# A minibinder against a Holliday junction resolvase

A tryptophan on a β-strand is the most distinctive residue of this site on a Holliday junction resolvase, an enzyme that cuts four-way DNA junctions during homologous recombination. The binder is a 65-residue miniprotein. All structures and affinity changes here are predictions, with no measurements behind them.

Target sequence: MANPNKRKGTSWETDVRNYLRGKGCDVEALRQLGSLDEGDMVVRSVDGVRFVIEAKNTKRLEIPRYLNEATTECALYASNRGLENSDVFPIAVVKARGKGVEEGWVVFRLEDFAELLNRK

Starting binder: GLELLSTSTVELNGRKYDVAILRKKDDEDGKEETFAVLTPYKENTEIVFDDDDNRFVRVPAPASQ

Structure prediction before any mutation:
Amino acid sequence: MANPNKRKGTSWETDVRNYLRGKGCDVEALRQLGSLDEGDMVVRSVDGVRFVIEAKNTKRLEIPRYLNEATTECALYASNRGLENSDVFPIAVVKARGKGVEEGWVVFRLEDFAELLNRK
Amino acid sequence: GLELLSTSTVELNGRKYDVAILRKKDDEDGKEETFAVLTPYKENTEIVFDDDDNRFVRVPAPASQ
Repeated sequence: MANPNKRKGTSWETDVRNYLRGKGCDVEALRQLGSLDEGDMVVRSVDGVRFVIEAKNTKRLEIPRYLNEATTECALYASNRGLENSDVFPIAVVKARGKGVEEGWVVFRLEDFAELLNRK
Repeated sequence: GLELLSTSTVELNGRKYDVAILRKKDDEDGKEETFAVLTPYKENTEIVFDDDDNRFVRVPAPASQ
């Protein structure tokens, strides 16, 4: 099993959450599942779609690993609430070094991004 | 590692975002994973991959209109 850095991102998590709420987004902090986490937070759009966010602040990009973690957490989040896969998307929000939170990167698996673009 | 395939701009809910499409190819079995990286649109810039820091950076775009 890989050695994830579970402590990094606490300040980044807070920055992301506060930024999104400041922009008017409906954001819920997630926690309290011991070793099985549902992600760092969930954002709900006006369309009823939810984004389960894994917030990452690392020196080197490990995007496949981030999305694997987010996918697992998103599945748990959806299962715990009886939600369909098509209504919940796993994403990672990655800190851009030396930039403000507003310039953070949002990362999707491409298939999820394509599905999002085709909604409606 | 990660390979930058393309960059573009998309509009989601009336807002523009710069998008980078990335590919991770497994050297052993050739399996590929593909990702979209979005950041808010910034005019007169483009996204490039910085090999030295293994990350994406935003740089001034060539003068073109």

The binder's third strand pairs with the target through backbone hydrogen bonds: binder residues 34, 36 and 38 meet target Leu110, Phe108 and Val106, respectively. Binder Val37, Thr39 and Phe56 lie against the target's tryptophan, Trp105. Each step is compared with the parent, the best design so far. Mutations are always in the binder.

## 1. Val37→Arg + Leu38→Tyr

This pair is expected to reduce affinity sharply. In the parent, Val37 touches target Trp105 and Val107, and Leu38 touches target Phe108 and Phe113. The variant has no reliable placement, perhaps because a charge and a bulky ring suit these greasy surfaces poorly.

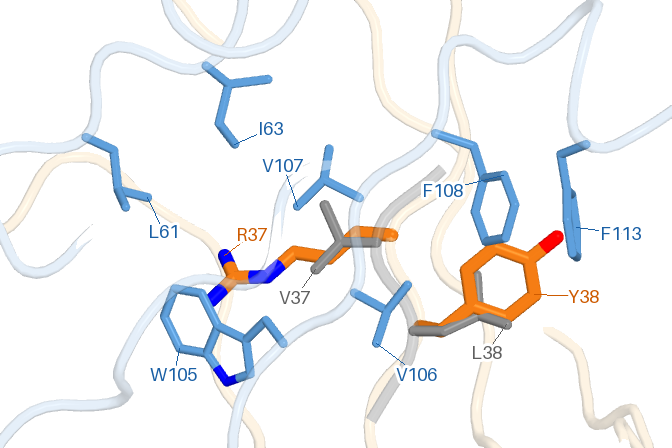
Val37→Arg + Leu38→Tyr overlaid on the parent's pose near target Trp105, Val107 and Phe108, with old side chains gray, new ones orange and target residues blue. Each close-up shows one of several predicted models, with close polar atoms joined by dashes; the text follows the consensus of the predictions, so the two can differ.

## 2. Ala36→Gln + Leu38→Phe

These mutations are also expected to reduce affinity greatly. Both original side chains rest on target Phe113, and the model no longer settles on a complex. A polar amide or a rigid ring may disturb that patch.

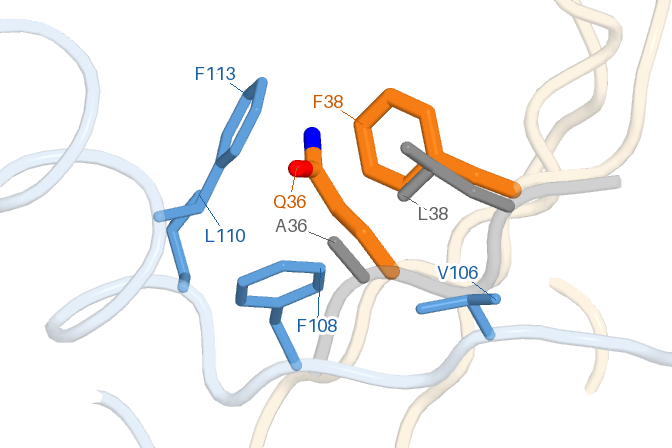
Ala36→Gln + Leu38→Phe beside target Phe108 and Phe113.

## 3. Leu38→Met + Asn54→Ile

The combination is expected to reduce affinity, and docking becomes uncertain. Asn54 only grazes target Arg60 and Leu61, so the more embedded Leu38 is the likelier cause. Methionine is hydrophobic but lacks leucine's branched shape.

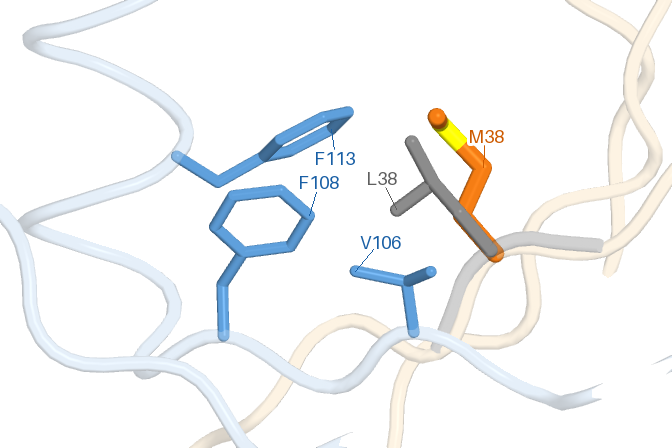
Leu38→Met near target Val106, Phe108 and Phe113.

## 4. Leu12→Arg + Glu33→Ser

Together these are expected to reduce affinity severely. The parent's Leu12, on the first strand, covers target Leu117, while Glu33 forms a salt bridge with target Arg109. Either loss could explain why no dependable complex emerges.

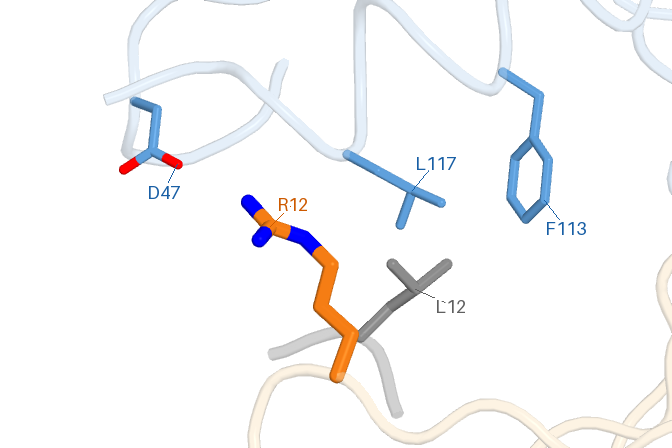
Leu12→Arg near target Asp47, Phe113 and Leu117.

## 5. Phe35→Ile + Ala36→Asp

The variant is expected to reduce affinity by a wide margin and has no trustworthy pose. Phe35 spans target Ile63, Pro64, Leu67 and Arg109, a surface isoleucine may be too small to cover. Aspartate would also bring a charge against target Phe113.

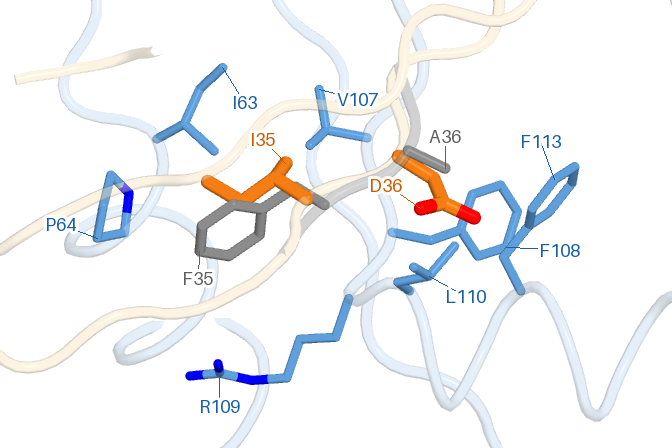
Phe35→Ile + Ala36→Asp overlaid on the parent's pose near target Ile63, Pro64, Arg109 and Phe113.

## 6. Leu12→Met + Leu38→Phe

These substitutions are expected to reduce affinity heavily. Both stay hydrophobic, facing target Leu117 and the two target phenylalanines respectively, yet the complex is unresolved. Phe38 also appears in step 2, which suggests that shape matters there.

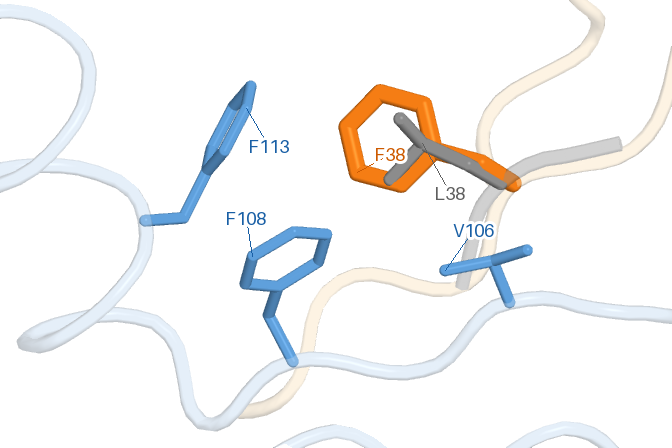
Leu38→Phe beside target Phe108 and Phe113.

## 7. Thr34→Asp + Phe35→Tyr

This pair is expected to enhance affinity and becomes the parent. Asp34 keeps the backbone bond and packing with target Leu110, and Tyr35 covers the same target residues as phenylalanine. Farther away, binder Asn54 now leans on target Arg60 and pairs its backbone with target Leu61. The unchanged local contacts leave the gain unexplained.

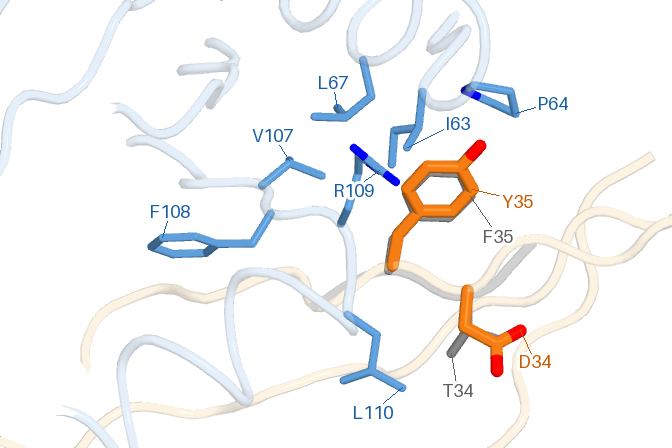
Thr34→Asp + Phe35→Tyr among target Ile63, Pro64, Leu67, Arg109 and Leu110.

## 8. Asp34→Leu + Tyr35→Phe

Affinity is expected to stay about level, so the parent stands. Both positions retain their target partners, including Leu110 and Arg109. Neither the charge nor the hydroxyl seems essential. This variant differs from the start only at position 34, hinting that replacing threonine is what matters in step 7.

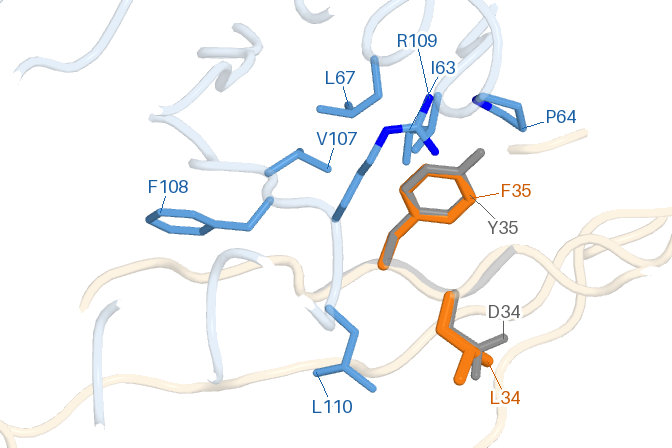
Asp34→Leu + Tyr35→Phe near target Leu67, Arg109 and Leu110.

## 9. Leu2→Asn + Leu38→Gly

The two changes are expected to reduce affinity drastically, and no convincing arrangement remains. Leu2 starts out against target Ile63 and Pro64, where asparagine offers less nonpolar surface. Glycine removes the side chain facing target Phe108 and Phe113 and may loosen the strand.

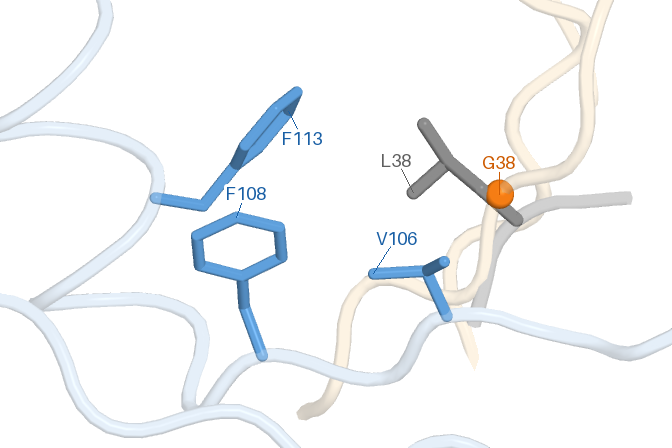
Leu38→Gly opposite target Val106, Phe108 and Phe113.

## 10. Asn54→Ser + Arg55→Gln

This fifth-strand pair is expected to leave affinity essentially unchanged and is not kept. Ser54 preserves backbone pairing with target Leu61 but gives up asparagine's further hydrogen bond to it. Gln55 removes a positive charge near target Arg97 but loses packing on Leu61, so the effects may cancel.

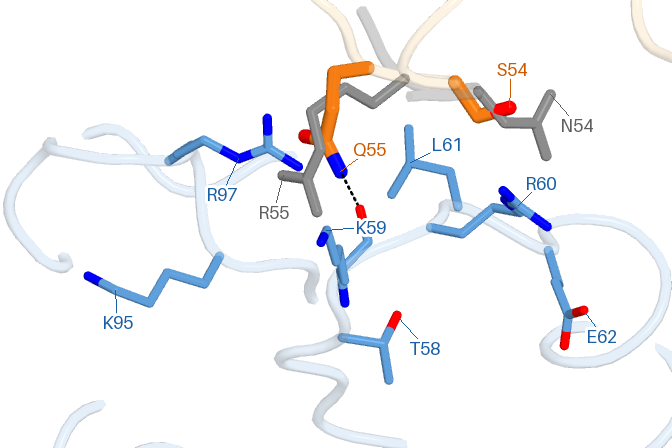
Asn54→Ser + Arg55→Gln beside target Lys59, Arg60, Leu61 and Arg97.

## 11. Asp34→Met + Ala36→Glu

These mutations are expected to reduce affinity strongly, with the binder's position left in doubt. Position 34, against target Leu110, has already accepted a hydrophobic residue. Suspicion therefore falls on glutamate, a charge replacing the methyl group on target Phe113.

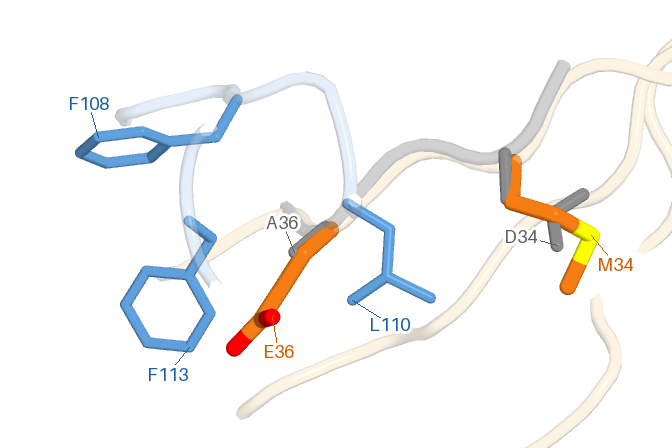
Asp34→Met + Ala36→Glu near target Leu110 and Phe113.

## 12. Lys24→Tyr + Phe56→Leu

The pair is expected to enhance affinity and is carried forward. On the second strand, Tyr24 takes over the contact with target Pro64, and aromatic rings often sit well against proline. Leu56 stays on target Trp105 but releases target Leu61, which binder Leu2 now reaches while leaving Pro64. Binder Tyr35 also gains target Phe108. Either mutation could drive this repacking.

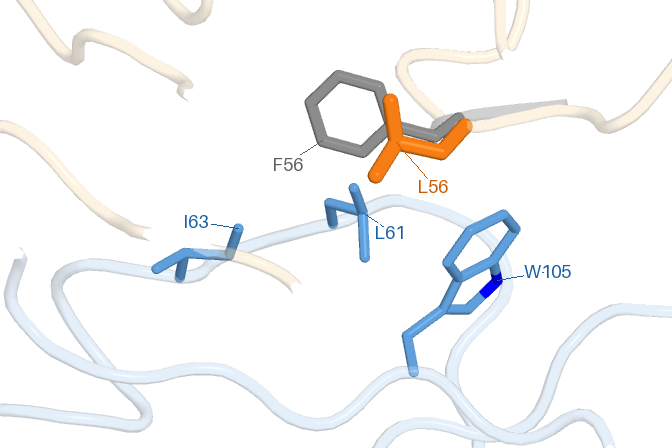
Phe56→Leu near target Leu61, Ile63 and Trp105.

## 13. Asp52→Asn + Arg55→Ile

Affinity is expected to hold roughly steady, and the parent stays. Loop residue 52 loses its backbone hydrogen bond to target Arg60. Ile55 still touches target Arg97, now without like-charge repulsion, and binder Leu56 picks up target Leu61. The gains and loss may balance.

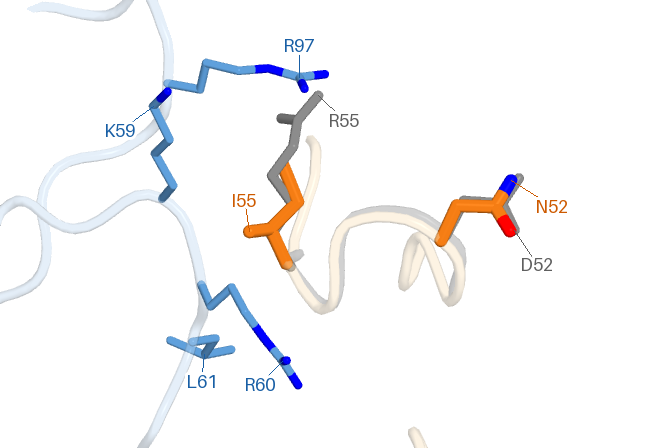
Asp52→Asn + Arg55→Ile near target Arg60, Leu61 and Arg97.

## 14. Leu38→Glu + Arg55→Tyr

This combination is expected to reduce affinity steeply and yields no credible complex. Position 55, beside target Arg97, has tolerated other residues. The more probable cause is a carboxylate replacing leucine against target Phe108 and Phe113.

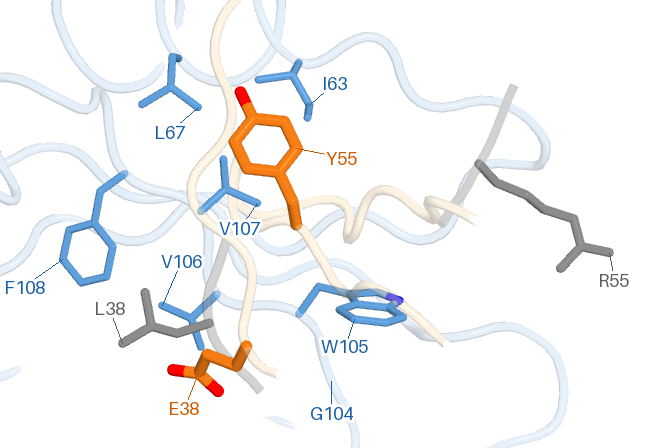
Leu38→Glu + Arg55→Tyr overlaid on the parent's pose, with target Trp105, Val106 and Phe108.

## 15. Asp53→Asn + Leu56→Tyr

These changes are expected to reduce affinity greatly. Loop residue 53 only brushes target Lys59 and Arg60, before and after. Tyr56 trades target Trp105 for Leu61, while binder Leu2 loses Leu61 and binder Arg55 gains it. Leaving the tryptophan may be costly, though losing a negative charge near basic target residues could contribute.

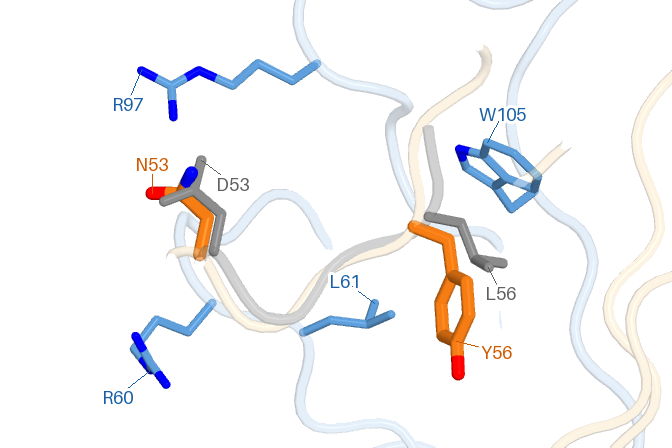
Asp53→Asn + Leu56→Tyr near target Arg60, Leu61 and Trp105.

## 16. Asp53→Trp + Leu56→Phe

The variant is expected to reduce affinity, though less than in step 15. Trp53 gains a contact with target Lys59, and Phe56 touches both target Leu61 and Trp105. Binder Leu2 again loses Leu61, suggesting that a ring at 56 competes for it. Asp53 is also gone again, so the causes remain entangled.

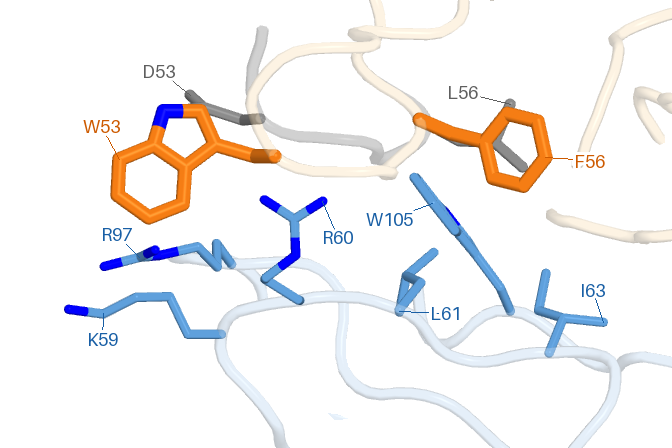
Asp53→Trp + Leu56→Phe near target Lys59, Leu61 and Trp105.

## 17. Ala36→Gly + Leu38→Ile

This pair is expected to reduce affinity. The strand pairing survives, and Ile38 still meets target Phe108 and Phe113. Gly36 loses its contact with Phe113, which, along with glycine's flexibility, may account for the decline.

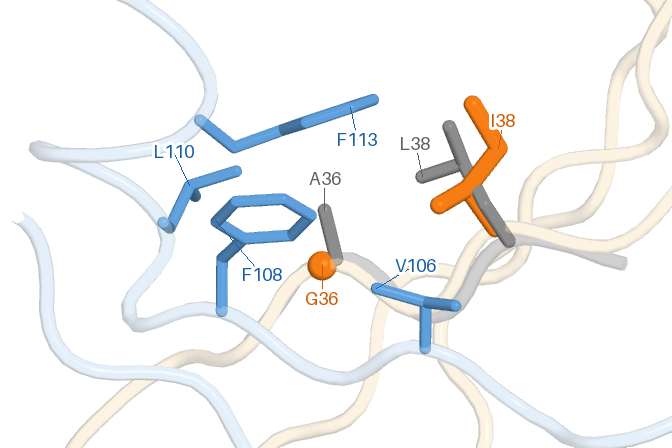
Ala36→Gly + Leu38→Ile facing target Phe108 and Phe113.

## 18. Ala36→Met + Phe49→Trp

Affinity is expected to change little, and the parent is retained. Met36 keeps the contact with target Phe113, so a longer nonpolar chain can fit. Trp49, on the fourth strand, reaches target Leu61, which phenylalanine only skims. Possibly offsetting this, binder Ile21 loses target Leu110 and binder Leu38 loses Phe113.

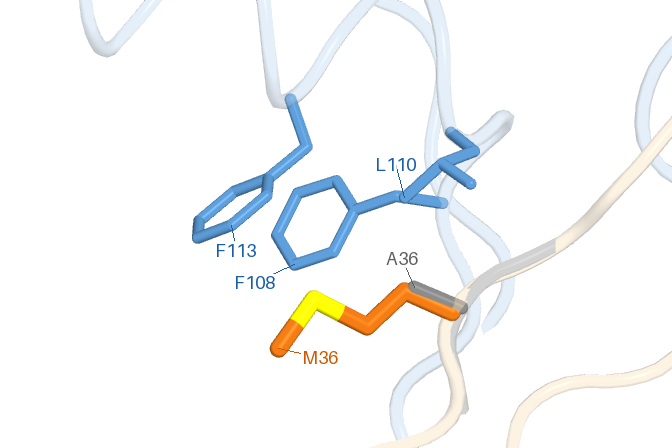
Ala36→Met beside target Phe108, Leu110 and Phe113.

## 19. Leu2→Tyr + Asn54→Ser

These mutations are expected to enhance affinity and are kept. Leu2 offers only nonpolar contact with target Leu61, whereas Tyr2 lies against target Leu61 and Ile63 and hydrogen-bonds to their backbone. Ser54 preserves the pairing with Leu61, and binder Tyr35 shifts from target Pro64 to Val107. Since Ser54 belongs to a neutral pair in step 10, tyrosine is the likelier contributor, although it is never tested alone.

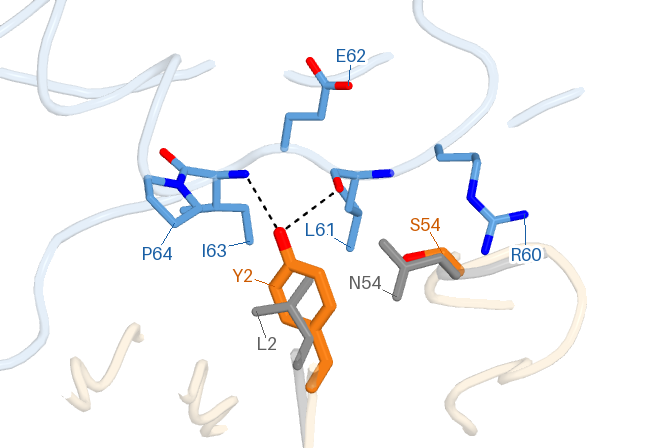
Leu2→Tyr + Asn54→Ser along target Arg60, Leu61 and Ile63.

## The resulting design

The best design comes from step 19 and carries Leu2→Tyr + Lys24→Tyr + Thr34→Asp + Phe35→Tyr + Asn54→Ser + Phe56→Leu. Its interface is modelled with confidence, and its predicted affinity is far above that of the start.

Final binder: GYELLSTSTVELNGRKYDVAILRYKDDEDGKEEDYAVLTPYKENTEIVFDDDDSRLVRVPAPASQ

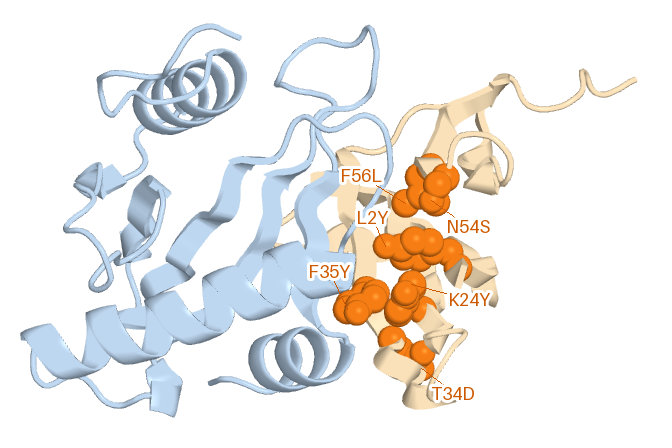
The final complex, with the target pale blue, the binder pale orange and side chains that differ from the start as orange spheres.

## What the target wants

The predictions favor a binder strand paired with target Val106, Phe108 and Leu110, presenting nonpolar side chains to target Phe108 and Phe113. Leucine is preferred at binder position 38, where every replacement belongs to a variant with lower predicted affinity. Position 36 suits alanine and tolerates methionine, position 35 suits an aromatic ring, and position 34 accepts aspartate or leucine.

Around that strand, the favored design covers target Trp105 with binder Val37, Thr39 and Leu56. It sets binder Tyr2 against target Leu61 and Ile63, and binder Tyr24 against target Pro64. Binder Ser54 pairs with the Leu61 backbone, while binder Glu33 and Lys42 form salt bridges with target Arg109 and Glu103. Position 55 is comparatively permissive.

The predictions argue against charged or polar side chains at binder positions 36 to 38, glycine at 36 or 38, a ring at 38, and a ring at 56 combined with the loss of Asp53. Because mutations come in pairs, these preferences for individual positions remain inferences.